Replacements in a minibinder against a bacterial PD(D/E)XK endonuclease domain protein

Target, a PD(D/E)XK endonuclease domain-containing protein: MLTTETNNRSVSAATGEYLVLGELLKRNVEAYLAHGETQKGWDVVVIDSSGAKRVQVKTIDWPRQLAVNGTLTEGFDYLVVVLLDRENPRSRFFIFSCDELGSFLSAPNESRAGGKRTLTMSRKSMSGHLSVYEDNWKAILQKPPVPPK

Starting binder, 79 residues: SLEEQVEELFDDNPDIFLDLQEVDPEVIREYLKSDDPKAIEKARKEYRKALGGHPEVAEILDKNEDLAKLVLAYVQASR

The site on the target consisted largely of loops and strands, with a short helical stretch, and was rich in polar and basic side chains. The binder's first helix lay against target L66, S122 and R123, and binder D11 formed a hydrogen bond with that serine. The second helix covered target A67, N69 and residues between A107 and T118, while the sixth met target R64 to L66.

All structures and binding changes described here were computed by structure prediction, and none was measured. Each variant was built on the best design so far, called the reference, and compared with it.

The first variant combined the replacements E7→D and A77→D. Binder E7 had rested against target L66 and S122 and held R123 through a salt bridge and a hydrogen bond to its backbone, while the backbone of A77 was hydrogen-bonded to target Q65. The modelled interface deteriorated sharply, and the binder could no longer be placed reliably. Aspartate is one methylene shorter than glutamate and may not have reached R123, but the new charge at position 77 could also have been responsible. The starting design remained the reference.

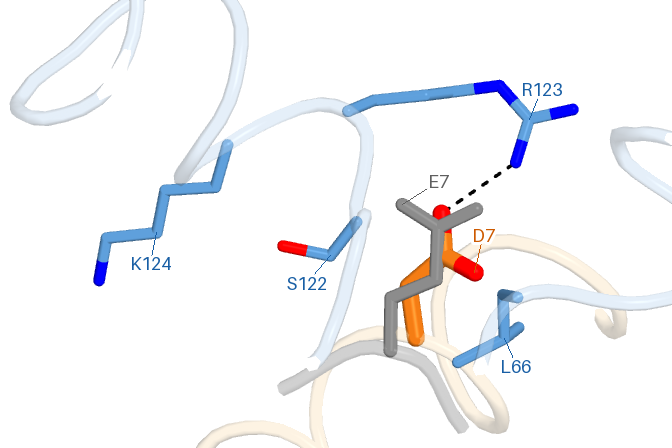
E7→D near target L66, S122, R123 and K124, with the old side chain in gray, the new one in orange and target residues in blue. Only one of the repeated predictions is pictured each time, with dashes for its possible hydrogen bonds; only those that persist from model to model count as bonds in the text.

L18→D changed a second-helix leucine that sat among target N69, N109, A113, K116 and R117. This variant was predicted to bind more weakly and was set aside. The aspartate formed hydrogen bonds with target S106, T118 and R112, but the leucine's contacts were gone, as were those of binder D19 with target N109 and binder E22 with target R112. Leucine can lie against the aliphatic parts of polar residues, and a small carboxylate, which is costly to strip of water, probably could not do the same.

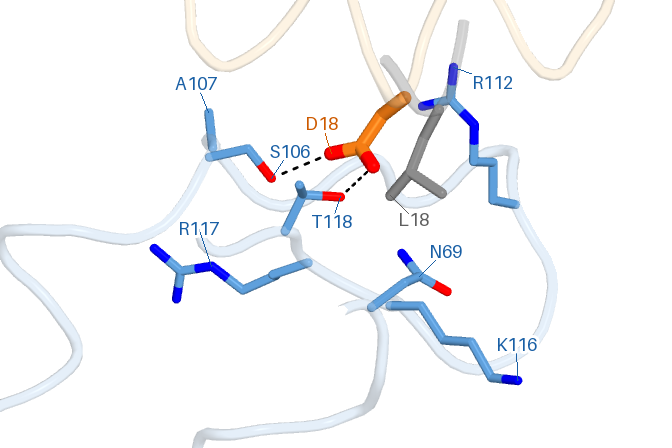
L18→D with target N69, S106, A107, R112 and K116 to T118.

L18→E was then paired with A77→V, altering the same leucine and the alanine whose backbone bonded to target Q65. The result was expected to be a much weaker binder and was discarded. No dependable arrangement of the complex emerged, so there were no new contacts to read. A charge in the leucine's place was a plausible cause, although β-branched valine also suits a helix less well than alanine does.

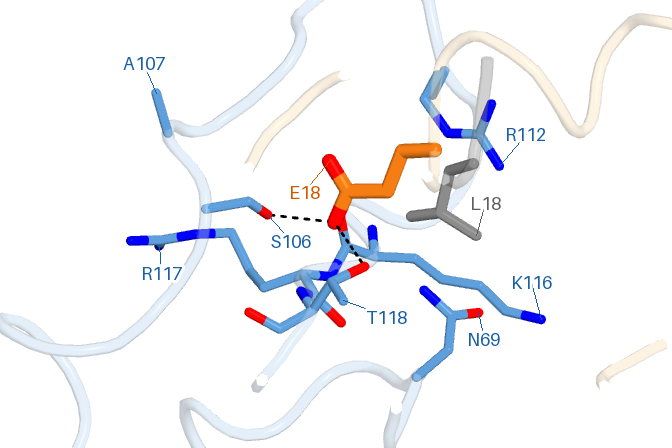
L18→E with target N69, S106, A107, R112 and K116 to T118.

In the loop between the binder's first two helices, P14 leaned on target S106 and was the subject of P14→E. The replacement was predicted to weaken binding and was not kept. Glutamate touched target S106 and T120 and formed a hydrogen bond with the S106 backbone, while neighboring binder D15 lost its bond to the backbone of target A107. One hydrogen bond had been traded for another, perhaps at the added cost of holding a charge against an uncharged patch.

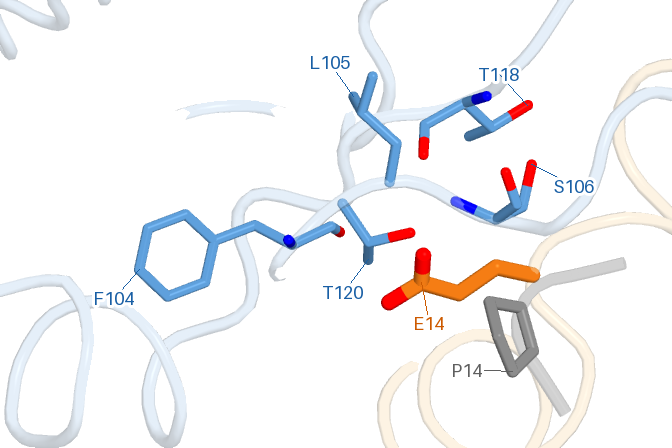
P14→E beside target F104, L105, S106, T118 and T120.

V6→P and F10→L both fell in the first helix, where V6 had no consistent contact with the target and F10 only grazed target L66 and T120. Together they were predicted to be deleterious, and the reference stood. P6 remained clear of the target, L10 grazed the same residues, and binder A77 gained contact with target R64. These contacts did not explain the loss. Proline lacks the amide hydrogen needed within a helix and may have distorted the segment carrying E7 and D11.

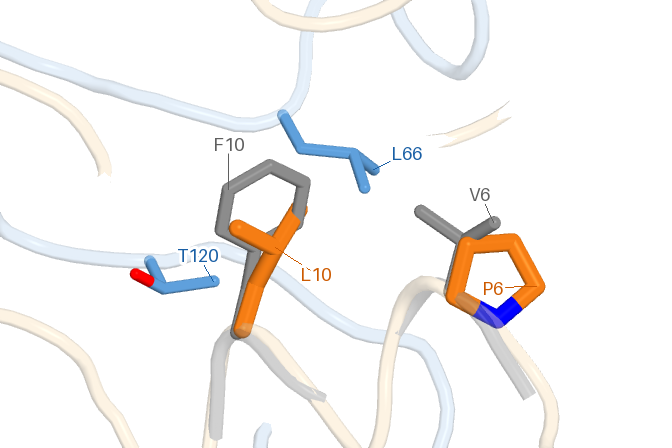
F10→L and V6→P, with target L66 and T120.

The next variant carried F17→N and R79→Q. Binder F17 had lain against target A67 and T118, and the terminal R79 had only brushed target R9. The modelled interface improved, and this variant became the reference. N17 kept the contact with A67 and added a hydrogen bond to target N69. The backbones of Q79 and A77 both bonded to target R9, with A77 giving up its bond to Q65. A small amide may suit the surface at N69, and removing a positive charge may have eased the approach to R9, but the two contributions could not be separated.

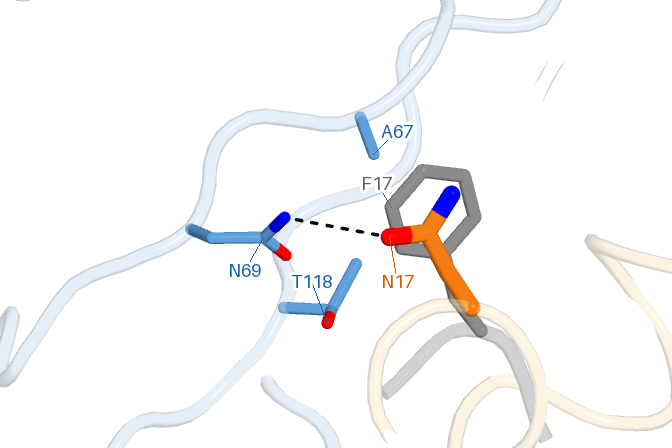
F17→N facing target A67, N69 and T118.

E22→D shortened a second-helix glutamate that lay against target R112 and formed a salt bridge with it. The variant was predicted to bind far more weakly and was dropped. D22 only skimmed target S111, and the binder shifted on the target: P14 left S106, and N17 exchanged A67 and N69 for hydrogen bonds to S106 and the A107 backbone. In this reference, the longer side chain apparently helped to hold the second helix in position.

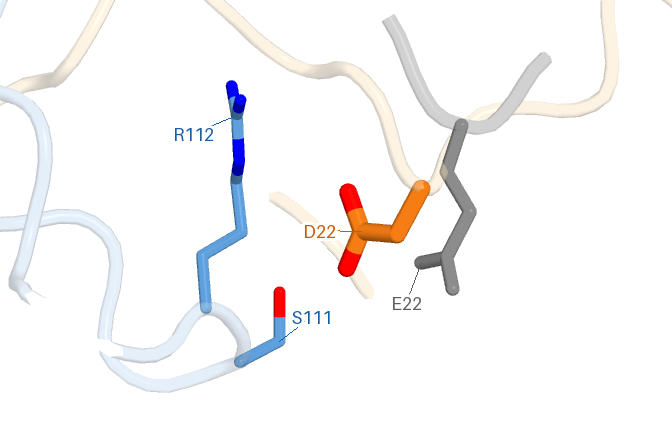
E22→D near target S111 and R112.

Q79→K altered the terminal residue, whose backbone was bonded to target R9. This was expected to be a weaker binder, so Q79 stayed. The backbone bond survived, and binder K49 gained one to target R112, leaving no lost contact to account for the result. Repulsion between lysine and R9 was a possible reason, consistent with the earlier gain when an arginine was removed here alongside F17→N.

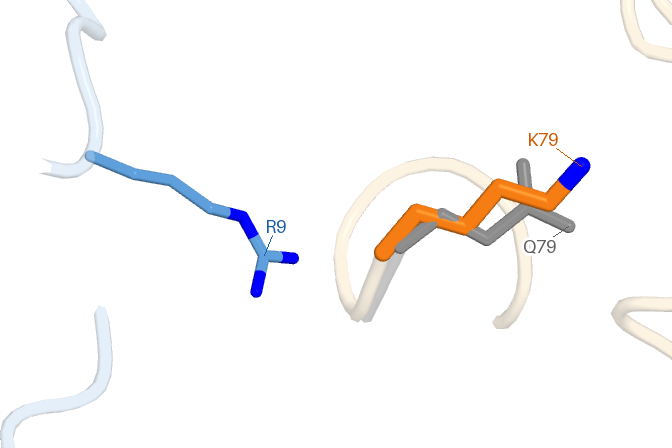
Q79→K next to target R9.

L18→E was next made alone, at a leucine that in this reference contacted target N69, N109, K116 and R117. It was predicted to be strongly deleterious and was rejected. Glutamate formed hydrogen bonds with target S106 and T118 and with the backbone at R117 and T118, while binder N17 lost both A67 and N69. As with aspartate, the carboxylate seemed to find polar partners at the expense of the surrounding fit. This replacement could therefore have been enough to explain the earlier loss with A77→V.

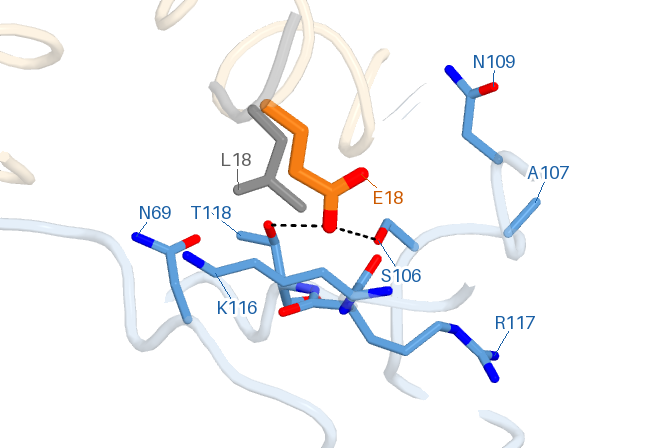
L18→E among target N69, S106, A107, N109 and K116 to T118.

In the sixth helix, Y74→R replaced a ring that rested on target R64 and L66. The change was predicted to be neutral, and tyrosine was retained. Arginine preserved both contacts and reached target P63, forming a hydrogen bond with its backbone. Binder E7, F10 and A77 gained contact with target R123, L66 and R64, respectively, while N17 lost A67. The long aliphatic stem of arginine could probably cover much the same surface as the ring.

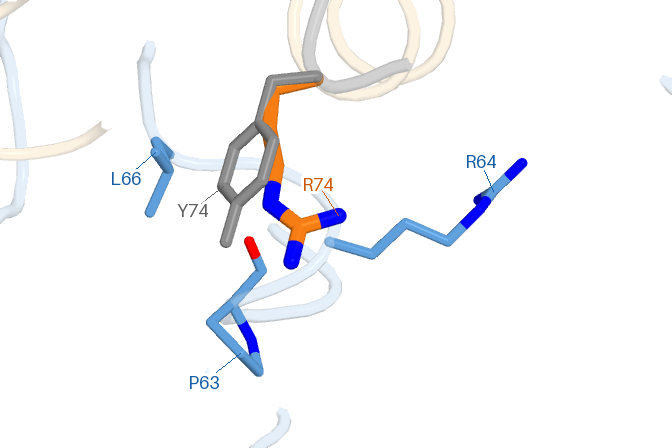
Y74→R against target P63, R64 and L66.

K49→R exchanged one basic residue for another in the fourth helix, where the lysine made only glancing contact with target R112. Predicted binding was essentially unchanged, and the reference stayed as it was. R49 formed a hydrogen bond to R112 through its backbone. Such a bond needs no particular side chain, which may be why the exchange mattered little.

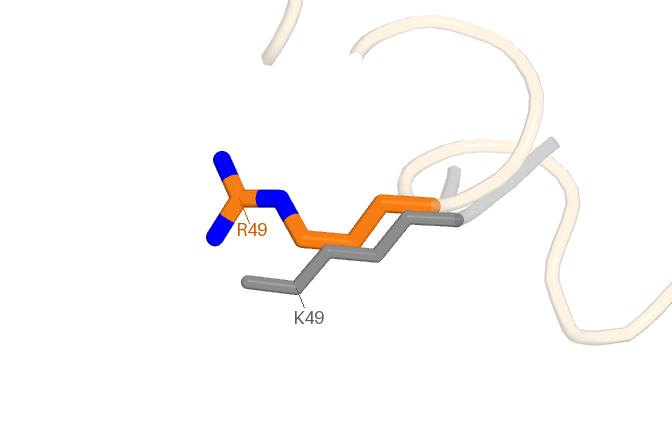
K49→R, with no target residue near enough to be drawn.

P14→K and Q21→R were introduced together, at the proline on target S106 and at a glutamine just within reach of target N69. The modelled interface deteriorated markedly, and neither was carried forward. K14 touched target F104 as well as S106, R21 remained marginal to N69, and the backbone bond of binder A77 moved from target R9 back to Q65. Extra positive charge facing a basic site was a likely burden, though it could not be assigned to either position.

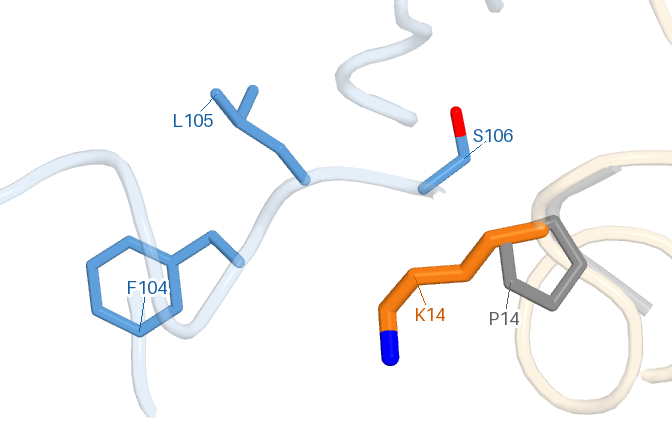
P14→K beside target F104, L105 and S106.

D19→A removed a second-helix carboxylate that had a hydrogen bond to target N109 and a salt bridge with target R112. The variant was predicted to bind more tightly and became the new reference. Alanine made only slight contact with N109, while binder E22 gained a hydrogen bond to target S111. The aspartate's interactions may have been worth less than they appeared, since exposed polar pairs compete with water. Alanine also favors a helix and may have left E22 freer to settle against the target loop.

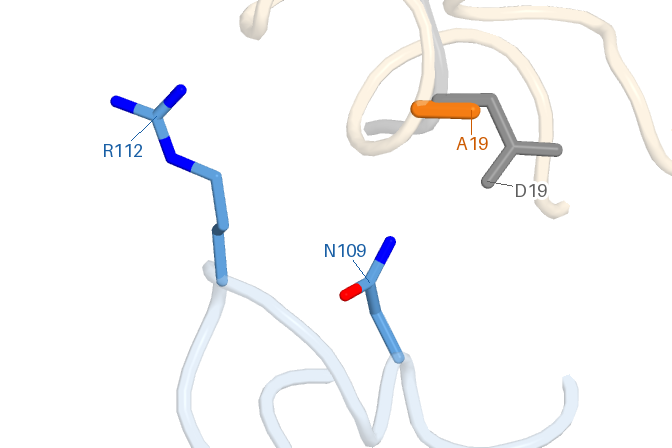
D19→A near target N109 and R112.

P14→S was combined with E22→D. The proline still touched target S106, and the glutamate now contacted R112 and bonded to S111. The pair was predicted to be neutral and was not adopted. S14 stayed on S106, and D22 kept R112 but lost the bond to S111. The large penalty seen earlier for E22→D was thus dependent on context, and either A19 or S14 may have made the shorter side chain tolerable.

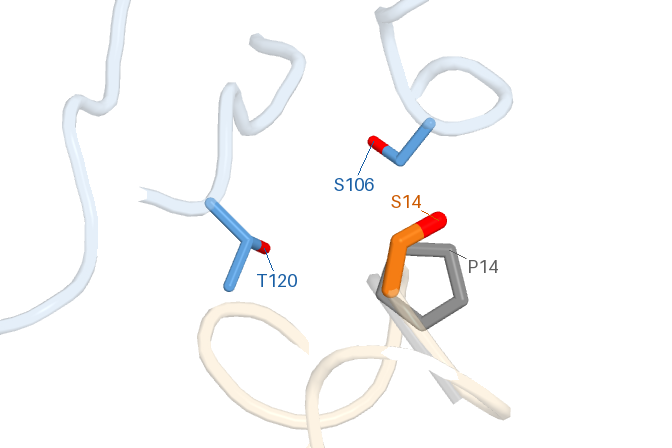
P14→S with target S106 and T120.

N17→Y put an aromatic ring in place of the asparagine that touched target A67 and bonded to target N69. This was predicted to weaken binding greatly, so N17 remained. Tyrosine lay against A67 and T118, as the original phenylalanine had, without the bond to N69, and binder E22 lost its bond to target S111. The result suggested that a compact amide suits this spot better than a ring, and that F17→N had contributed to the earlier gain.

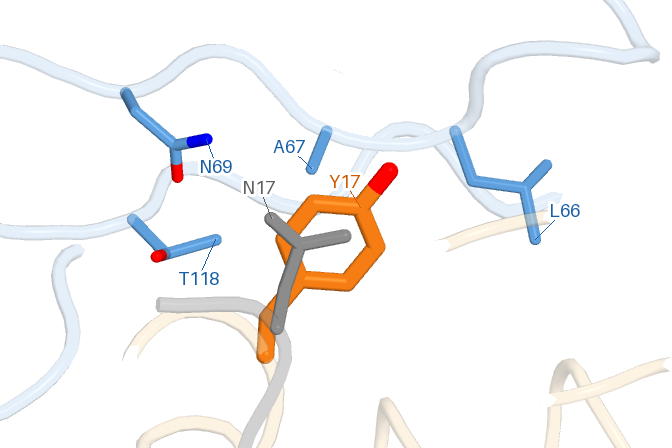
N17→Y among target L66, A67, N69 and T118.

E8→D and P14→L changed a first-helix glutamate with no lasting target contact and the loop proline on target S106. This variant was expected to be a stronger binder and became the reference. D8 formed a salt bridge with target K124, and L14 kept the contact with S106. The shorter acid may have been better placed for the lysine, and leucine offered an uncharged surface to S106, but neither replacement was tested alone.

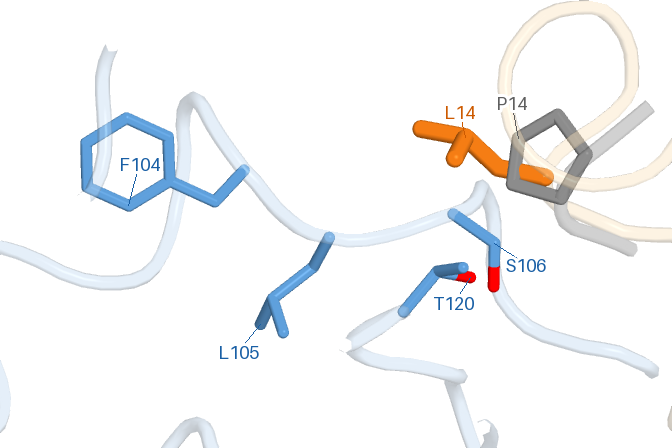
P14→L beside target F104, L105, S106 and T120.

That variant was the best overall. It carried E8→D, P14→L, F17→N, D19→A and R79→Q, had a confidently modelled interface, and was predicted to bind far more tightly than the starting design.

Final binder: SLEEQVEDLFDDNLDINLALQEVDPEVIREYLKSDDPKAIEKARKEYRKALGGHPEVAEILDKNEDLAKLVLAYVQASQ

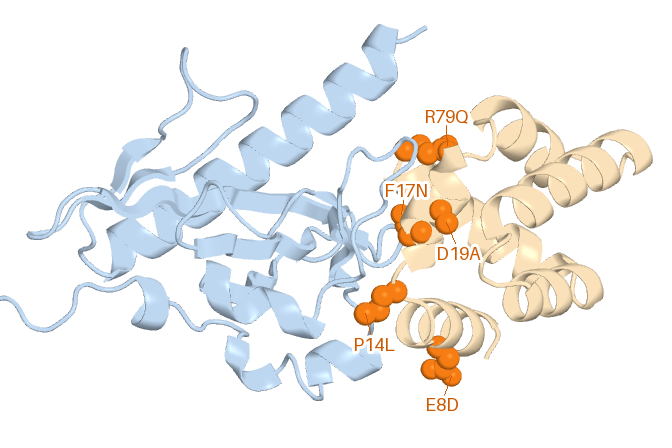
The whole final complex, with the target in pale blue, the binder in pale orange and side chains that differ from the start as orange spheres.

For this target, the predictions favored a second helix with hydrophobic leucine at binder position 18, set among target N69, N109, A113, K116 and R117. Beside it they favored a small amide at 17 for target N69, alanine over aspartate at 19, and glutamate at 22 for target R112, where aspartate was tolerated in only one setting. In the first helix, the best design used E7 and D8 to pair with target R123 and K124, and D11 to bond to S122, although none of these was tested singly. Position 14 did best with an uncharged side chain on target S106, position 74 accepted tyrosine or arginine over target R64 and L66, and position 79 did best with neutral glutamine near target R9.

The predictions argued most clearly against an acid at 18 and tyrosine at 17, and also against glutamate at 14 and lysine at 79. Evidence from paired replacements cautioned against proline within the first helix and against added positive charge at 14 and 21. They favored preserving the fit around L18 over adding hydrogen bonds that disturbed it.